# Side-chain replacements in a minibinder against Lachesin

Target, the Ig-like V-type domain of Lachesin from Schistocerca americana: PTISYISQEQIKDIGGTVELECSVQYAQDYPVLWMKVDRNRQVDPLPISTGSSLIIRDSRFALRYDTASSTYTLQIKDIQETDAGFYQCQVIIGLNNKITAEVDLQ

Starting minibinder, 79 residues: STVAEQIRELRRKLRRFRLELIILQEFLEEFRGWFREAVRAGDRARARRSRQHVEETRGAIAQKRRDIAALERELRALQ

The target site combined a largely nonpolar patch (Pro31, Leu33, Pro47, Ile55, Ile92) with polar Thr50 and two acidic loop residues, Asp29 and Asp44. The binder's first helix lay across the patch, while its second helix reached Asp29. All structures and effects on binding were computed rather than measured, and may be mistaken.

## 1. R16A/E26G

On the binder's first helix, Arg16 formed a salt bridge with target Asp44, and Glu26 rested against target Thr50. The variant ranked far worse than the starting design, which remained the baseline. No reliable binding pose emerged. Losing the charge pair and introducing helix-weakening glycine could both have contributed.

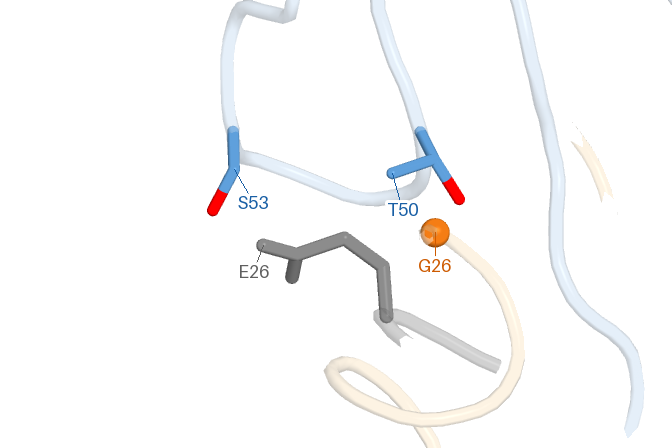
E26G beside target Thr50 and Ser53, with the old side chain gray, the new one orange and target residues blue. Each close-up shows one of several predicted models, with close polar atoms joined by dashes; a bond that most other predictions lack is treated as absent in the text.

## 2. R49N/S50Q

On the second helix, Arg49 made a salt bridge to target Asp29, while Ser50 had no lasting contact. The pair was predicted to stabilize the complex and became the baseline. Asn49 gave up the bridge, but the longer Gln50 reached Asp29. Binder Ala60 also met target Leu95, and binder Trp34 lost its hydrogen bond to the target Gln28 backbone. The second helix may have seated better, though neither replacement could be credited alone.

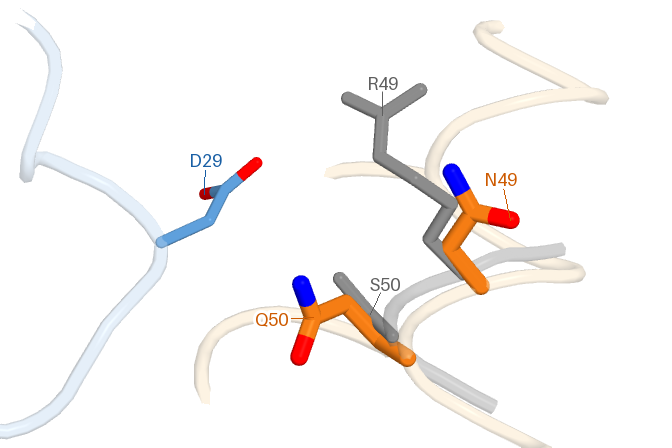
R49N/S50Q beside target Asp29.

## 3. F27L

Binder Phe27 sat among target Pro31, Leu33 and Ile92. Leucine ranked worse and was dropped. It kept only Pro31, although binder Ile23 picked up target Met35. The smaller side chain probably could not span the nonpolar surface that the ring had covered.

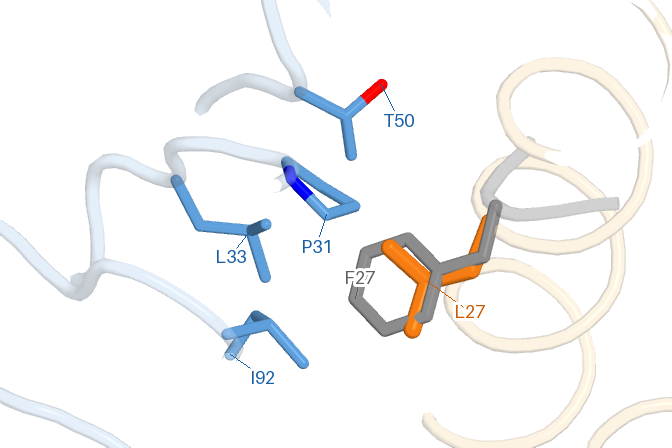
F27L with target Pro31, Leu33, Thr50 and Ile92.

## 4. E26Q

Binder Glu26 lay against target Thr50. Its amide counterpart left the ranking essentially unchanged, so the baseline kept glutamate. Gln26 made the same contact, suggesting that the negative charge mattered little here.

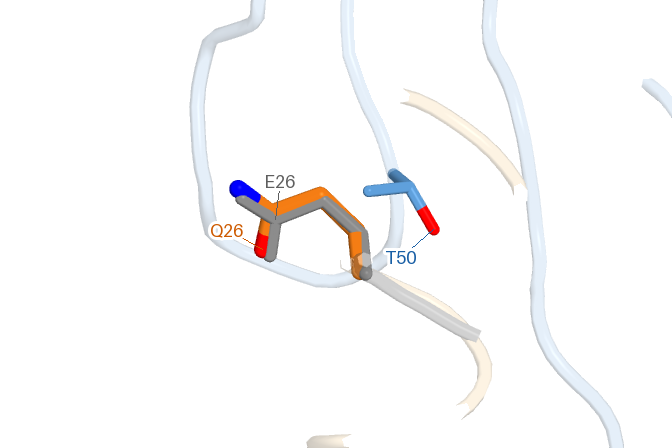
E26Q next to target Thr50.

## 5. I23V

In the baseline, Ile23 on the first helix touched target Pro47. Valine ranked better and was carried forward. Shorter by one carbon, it still touched Pro47, so the contacts did not explain the gain.

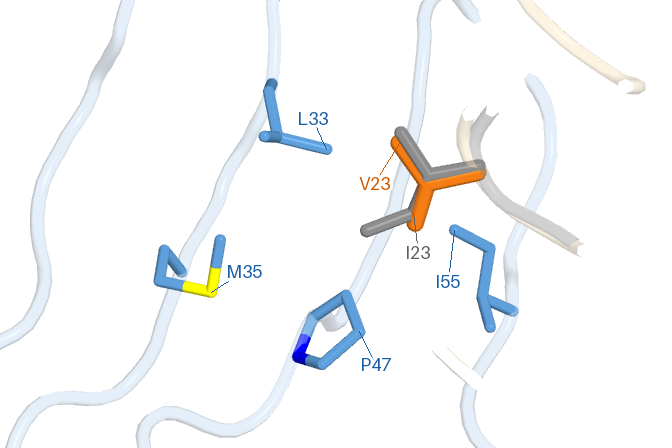
I23V with target Leu33, Met35, Pro47 and Ile55.

## 6. R16M/R46E

Binder Arg16 and Arg46 formed salt bridges with target Asp44 and Asp29, respectively. Replacing both was predicted to destabilize the complex, and the baseline stood. The binder adopted another pose, with Met16 against target Asp29, Tyr30 and Pro31, and Glu46 without a regular partner. The two charge pairs may have helped set the original orientation.

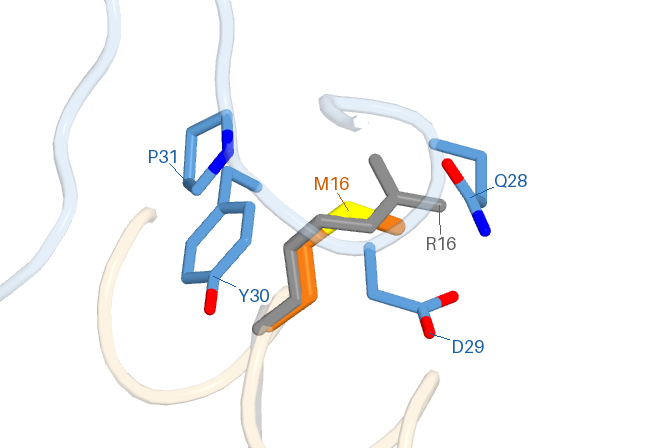
R16M with target Gln28, Asp29, Tyr30 and Pro31, the old binder laid onto the new pose.

## 7. R46N

This replacement changed only Arg46, the second helix's salt-bridge partner for target Asp29. The variant ranked worse and was set aside. Asn46 held no consistent contact, and the binder sat differently. A short, neutral amide presumably lacked the reach and charge to hold the aspartate.

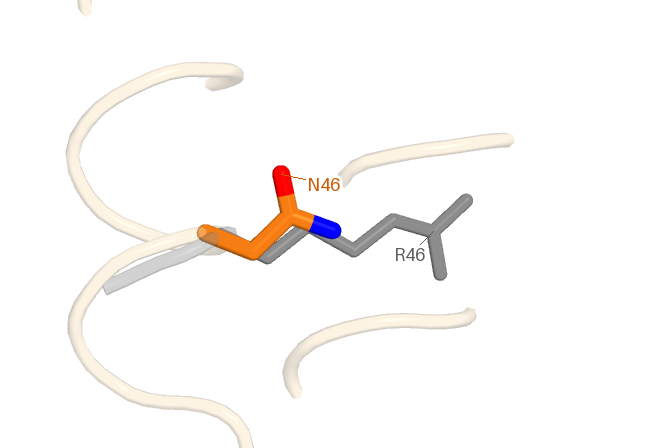
R46N with the old binder laid onto the new pose and no target residue near enough to draw.

## 8. R46V

Binder Arg46, paired with target Asp29, was changed to valine. A large destabilization was predicted, and arginine stayed. Val46 found no lasting partner, and the pose again changed. Beyond the lost salt bridge, valine's modest helix propensity might explain why the penalty was so large, but asparagine is also a poor helix former, leaving the difference unresolved.

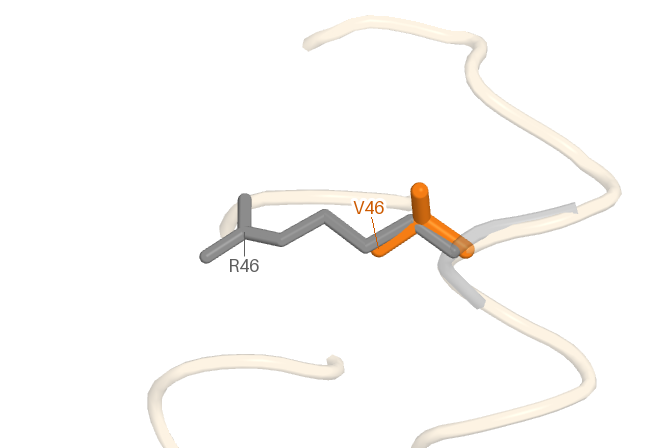
R46V with the old binder overlaid on the new pose and no target residue within drawing range.

## 9. L19F

Leu19 on the first helix rested on target Pro47. With phenylalanine the design ranked worse, so leucine was retained. Phe19 reached target Leu46, Pro47 and Ile55, and binder Ile22 also met Ile55. The wider contact did not account for the loss, though the rigid ring may have fitted awkwardly.

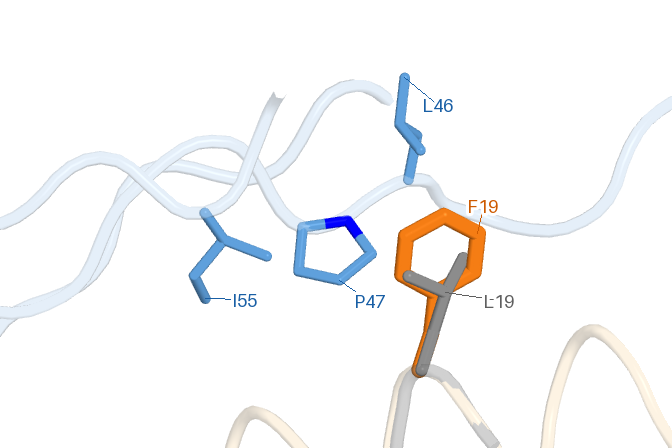
L19F against target Leu46, Pro47 and Ile55.

## 10. L19F/W34H

Binder Leu19 touched target Pro47, while binder Trp34 covered the target loop at Asp29, Tyr30 and Pro31. The double replacement ranked far worse and was discarded. Phe19 again reached Leu46, Pro47 and Ile55. His34 hydrogen-bonded to the target Gln28 backbone but lay against only Asp29, and binder Glu30 met Pro31. Since L19F alone cost less, the smaller ring at position 34 probably added to the loss despite its hydrogen bond.

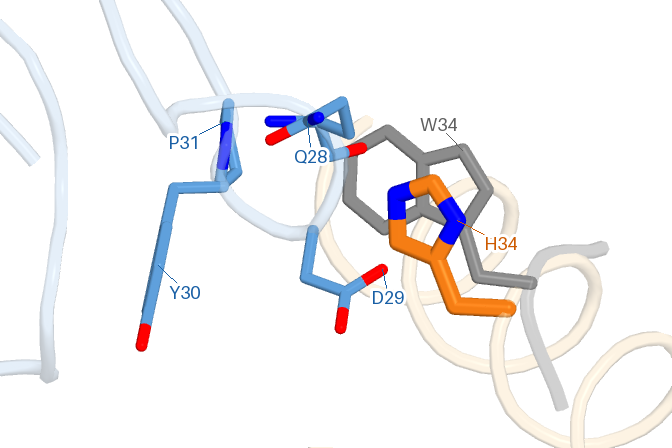
W34H with target Gln28, Asp29, Tyr30 and Pro31.

## 11. L19W

Tryptophan took the place of binder Leu19, beside target Pro47. This was predicted to destabilize the complex severely, leaving the baseline as it was. The binder could not be placed with confidence. Together with L19F, the result suggested that this position tolerated larger rings progressively less well.

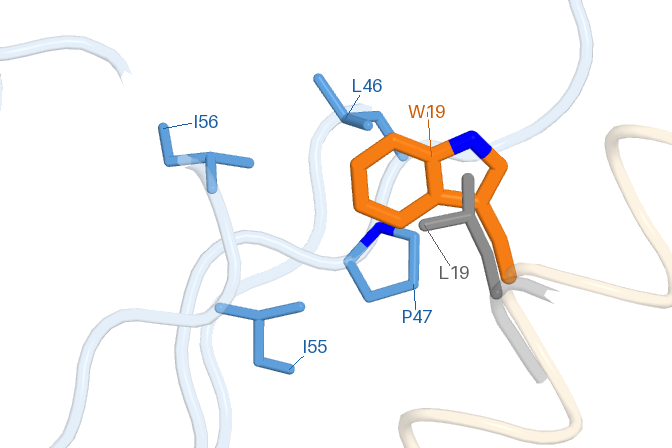
L19W near target Leu46, Pro47, Ile55 and Ile56.

## 12. E26N/F31H

On the first helix, Glu26 contacted target Thr50 and Phe31 contacted target Pro31. The variant ranked better and became the baseline. Asn26 added a hydrogen bond to Thr50, while His31 stayed on Pro31. Binder Val23 and Phe27 also reached Thr50, and binder Glu56 met target Leu95. Because E26Q had been neutral, a shorter side chain seemed a likelier benefit than charge removal, although the contribution of His31 was not separated.

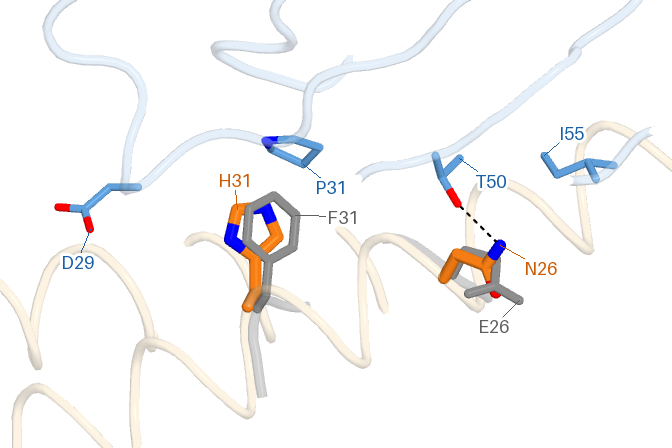
E26N/F31H with target Asp29, Pro31, Thr50 and Ile55.

## 13. E30T

Binder Glu30 only grazed target Pro31 and Gly51. Threonine ranked worse and was not kept. Thr30 made no persistent contact, binder Arg46 lost its close packing with target Asp29, and binder Glu56 left target Leu95. A beta-branched residue may have disturbed the first helix enough to affect the second.

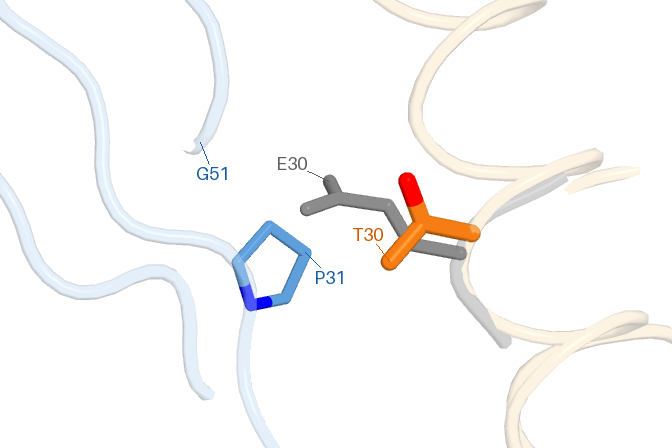
E30T near target Pro31 and Gly51.

## 14. H31R/Q50S

Binder His31 lay on target Pro31, and in this baseline binder Gln50 hydrogen-bonded to the target Asp29 backbone. The replacements were predicted to destabilize the complex greatly, and both were dropped. The pose shifted, with Arg31 hydrogen-bonding to the target Pro45 backbone, Ser50 disengaged and binder Ala60 parted from target Leu95. The loss of the ring, of glutamine's reach, or of both could have been responsible.

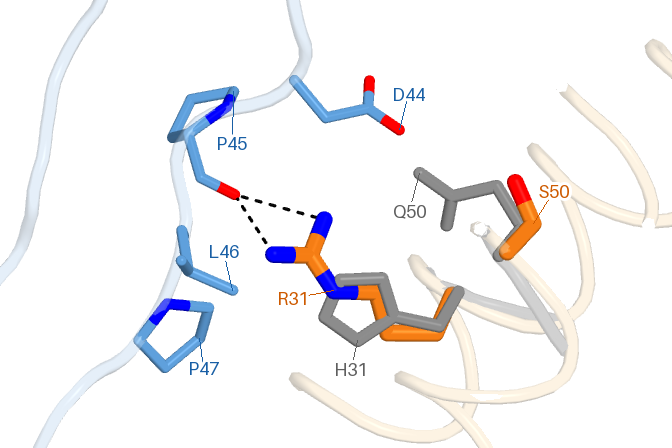
H31R/Q50S with target Asp44, Pro45, Leu46 and Pro47, the old binder laid onto the new pose.

## 15. R12N/W34L

Binder Arg12 formed a salt bridge with target Asp44, and binder Trp34 spanned the target loop from Gln28 to Pro31. This variant ranked far worse, so the baseline held. Asn12 merely brushed Asp44, Leu34 kept only Asp29, and binder Glu56 lost target Leu95. The first helix had probably loosened at both ends of its contact surface.

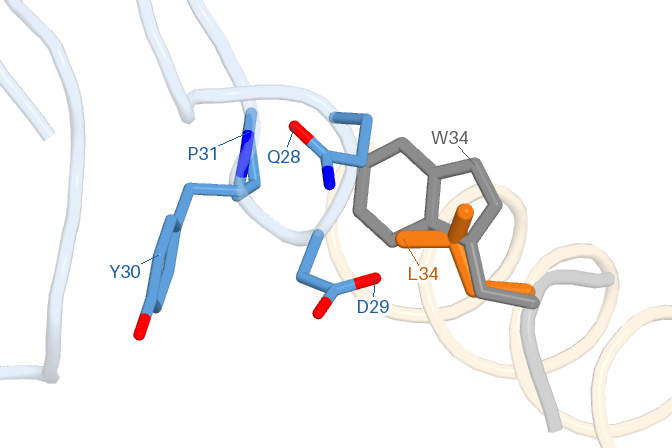
W34L, from the double replacement, with target Gln28, Asp29, Tyr30 and Pro31.

## 16. W34L

Here binder Trp34, lying across target Gln28 to Pro31, was replaced alone. The variant ranked worse and was not adopted. Leu34 again touched only Asp29, while binder Glu30 gained target Pro31 and binder Glu56 lost target Leu95. Leucine was apparently too small to cover the loop. The milder penalty than with R12N/W34L implied that Arg12 also contributed.

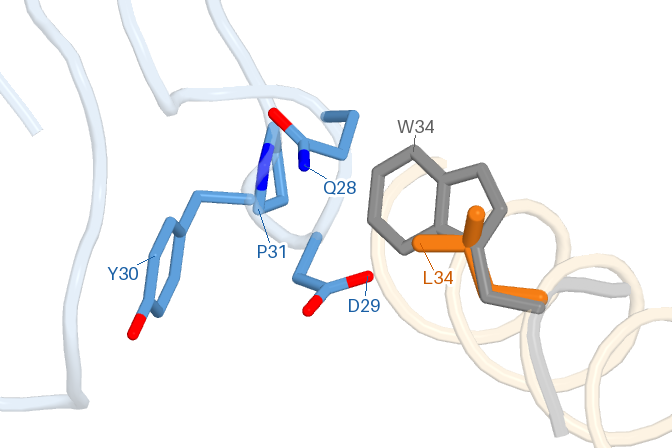
W34L alone, with target Gln28, Asp29, Tyr30 and Pro31.

## 17. F27L/W34E

Binder Phe27 contacted target Pro31, Leu33, Thr50 and Ile92, and binder Trp34 covered the loop around target Asp29. Strong destabilization was predicted, and neither replacement was kept. In a different pose, Leu27 met target Pro47 and Glu34 lay against the like-charged target Asp44. Removing both rings likely cost the packing that positioned the helix, and Asp29 may have repelled glutamate from the original site.

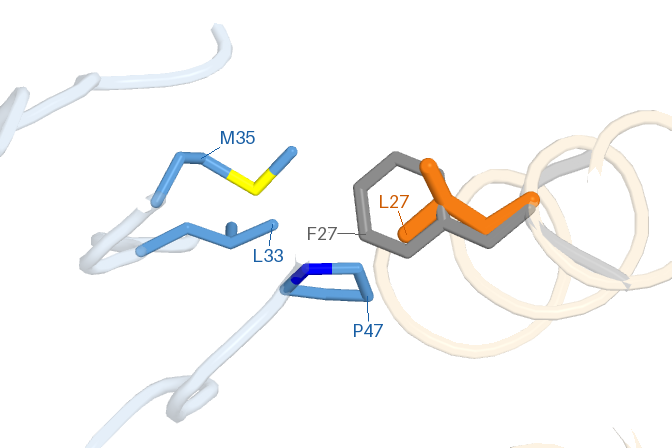
F27L with target Leu33, Met35 and Pro47, the old binder laid onto the new pose.

## The resulting design and what the target favors

The best design overall was variant 12, which carried I23V/E26N/F31H/R49N/S50Q. It ranked far better than the start, and its interface was predicted with confidence.

Its sequence: STVAEQIRELRRKLRRFRLELIVLQNFLEEHRGWFREAVRAGDRARARNQRQHVEETRGAIAQKRRDIAALERELRALQ

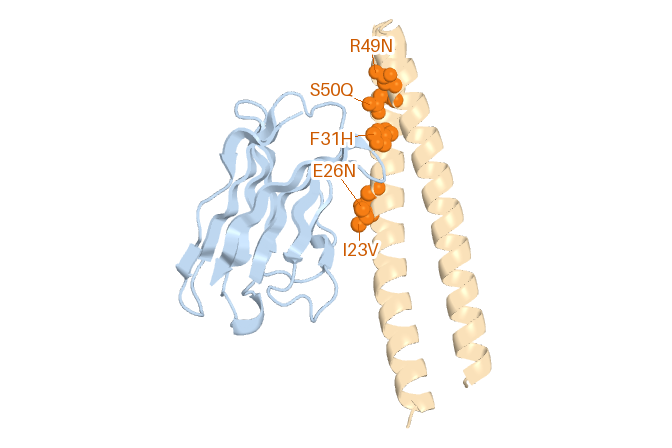
The whole final complex, with the target pale blue, the binder pale orange and side chains that differ from the start as orange spheres.

The predictions favored an interface carried by two aromatic binder residues: Phe27 on the patch around target Leu33 and Ile92, and Trp34 across the target loop from Gln28 to Pro31. Arginines flanked them, with binder Arg46 facing target Asp29, and binder Arg12 and Arg16 beside target Asp44. Support was firmest for Arg46, since the other two were never replaced alone.

Against target Pro47, the predictions preferred modest aliphatic side chains, binder Leu19 and Val23. Favored polar contacts came from binder Asn26 at target Thr50 and binder Gln50 at the Asp29 backbone, alongside the binder's His31 ring on target Pro31, though each arrived in a paired replacement. The changes to avoid, by these predictions, were bulky rings at binder position 19, smaller side chains at 27 or 34, threonine at 30 and loss of the arginine at 46.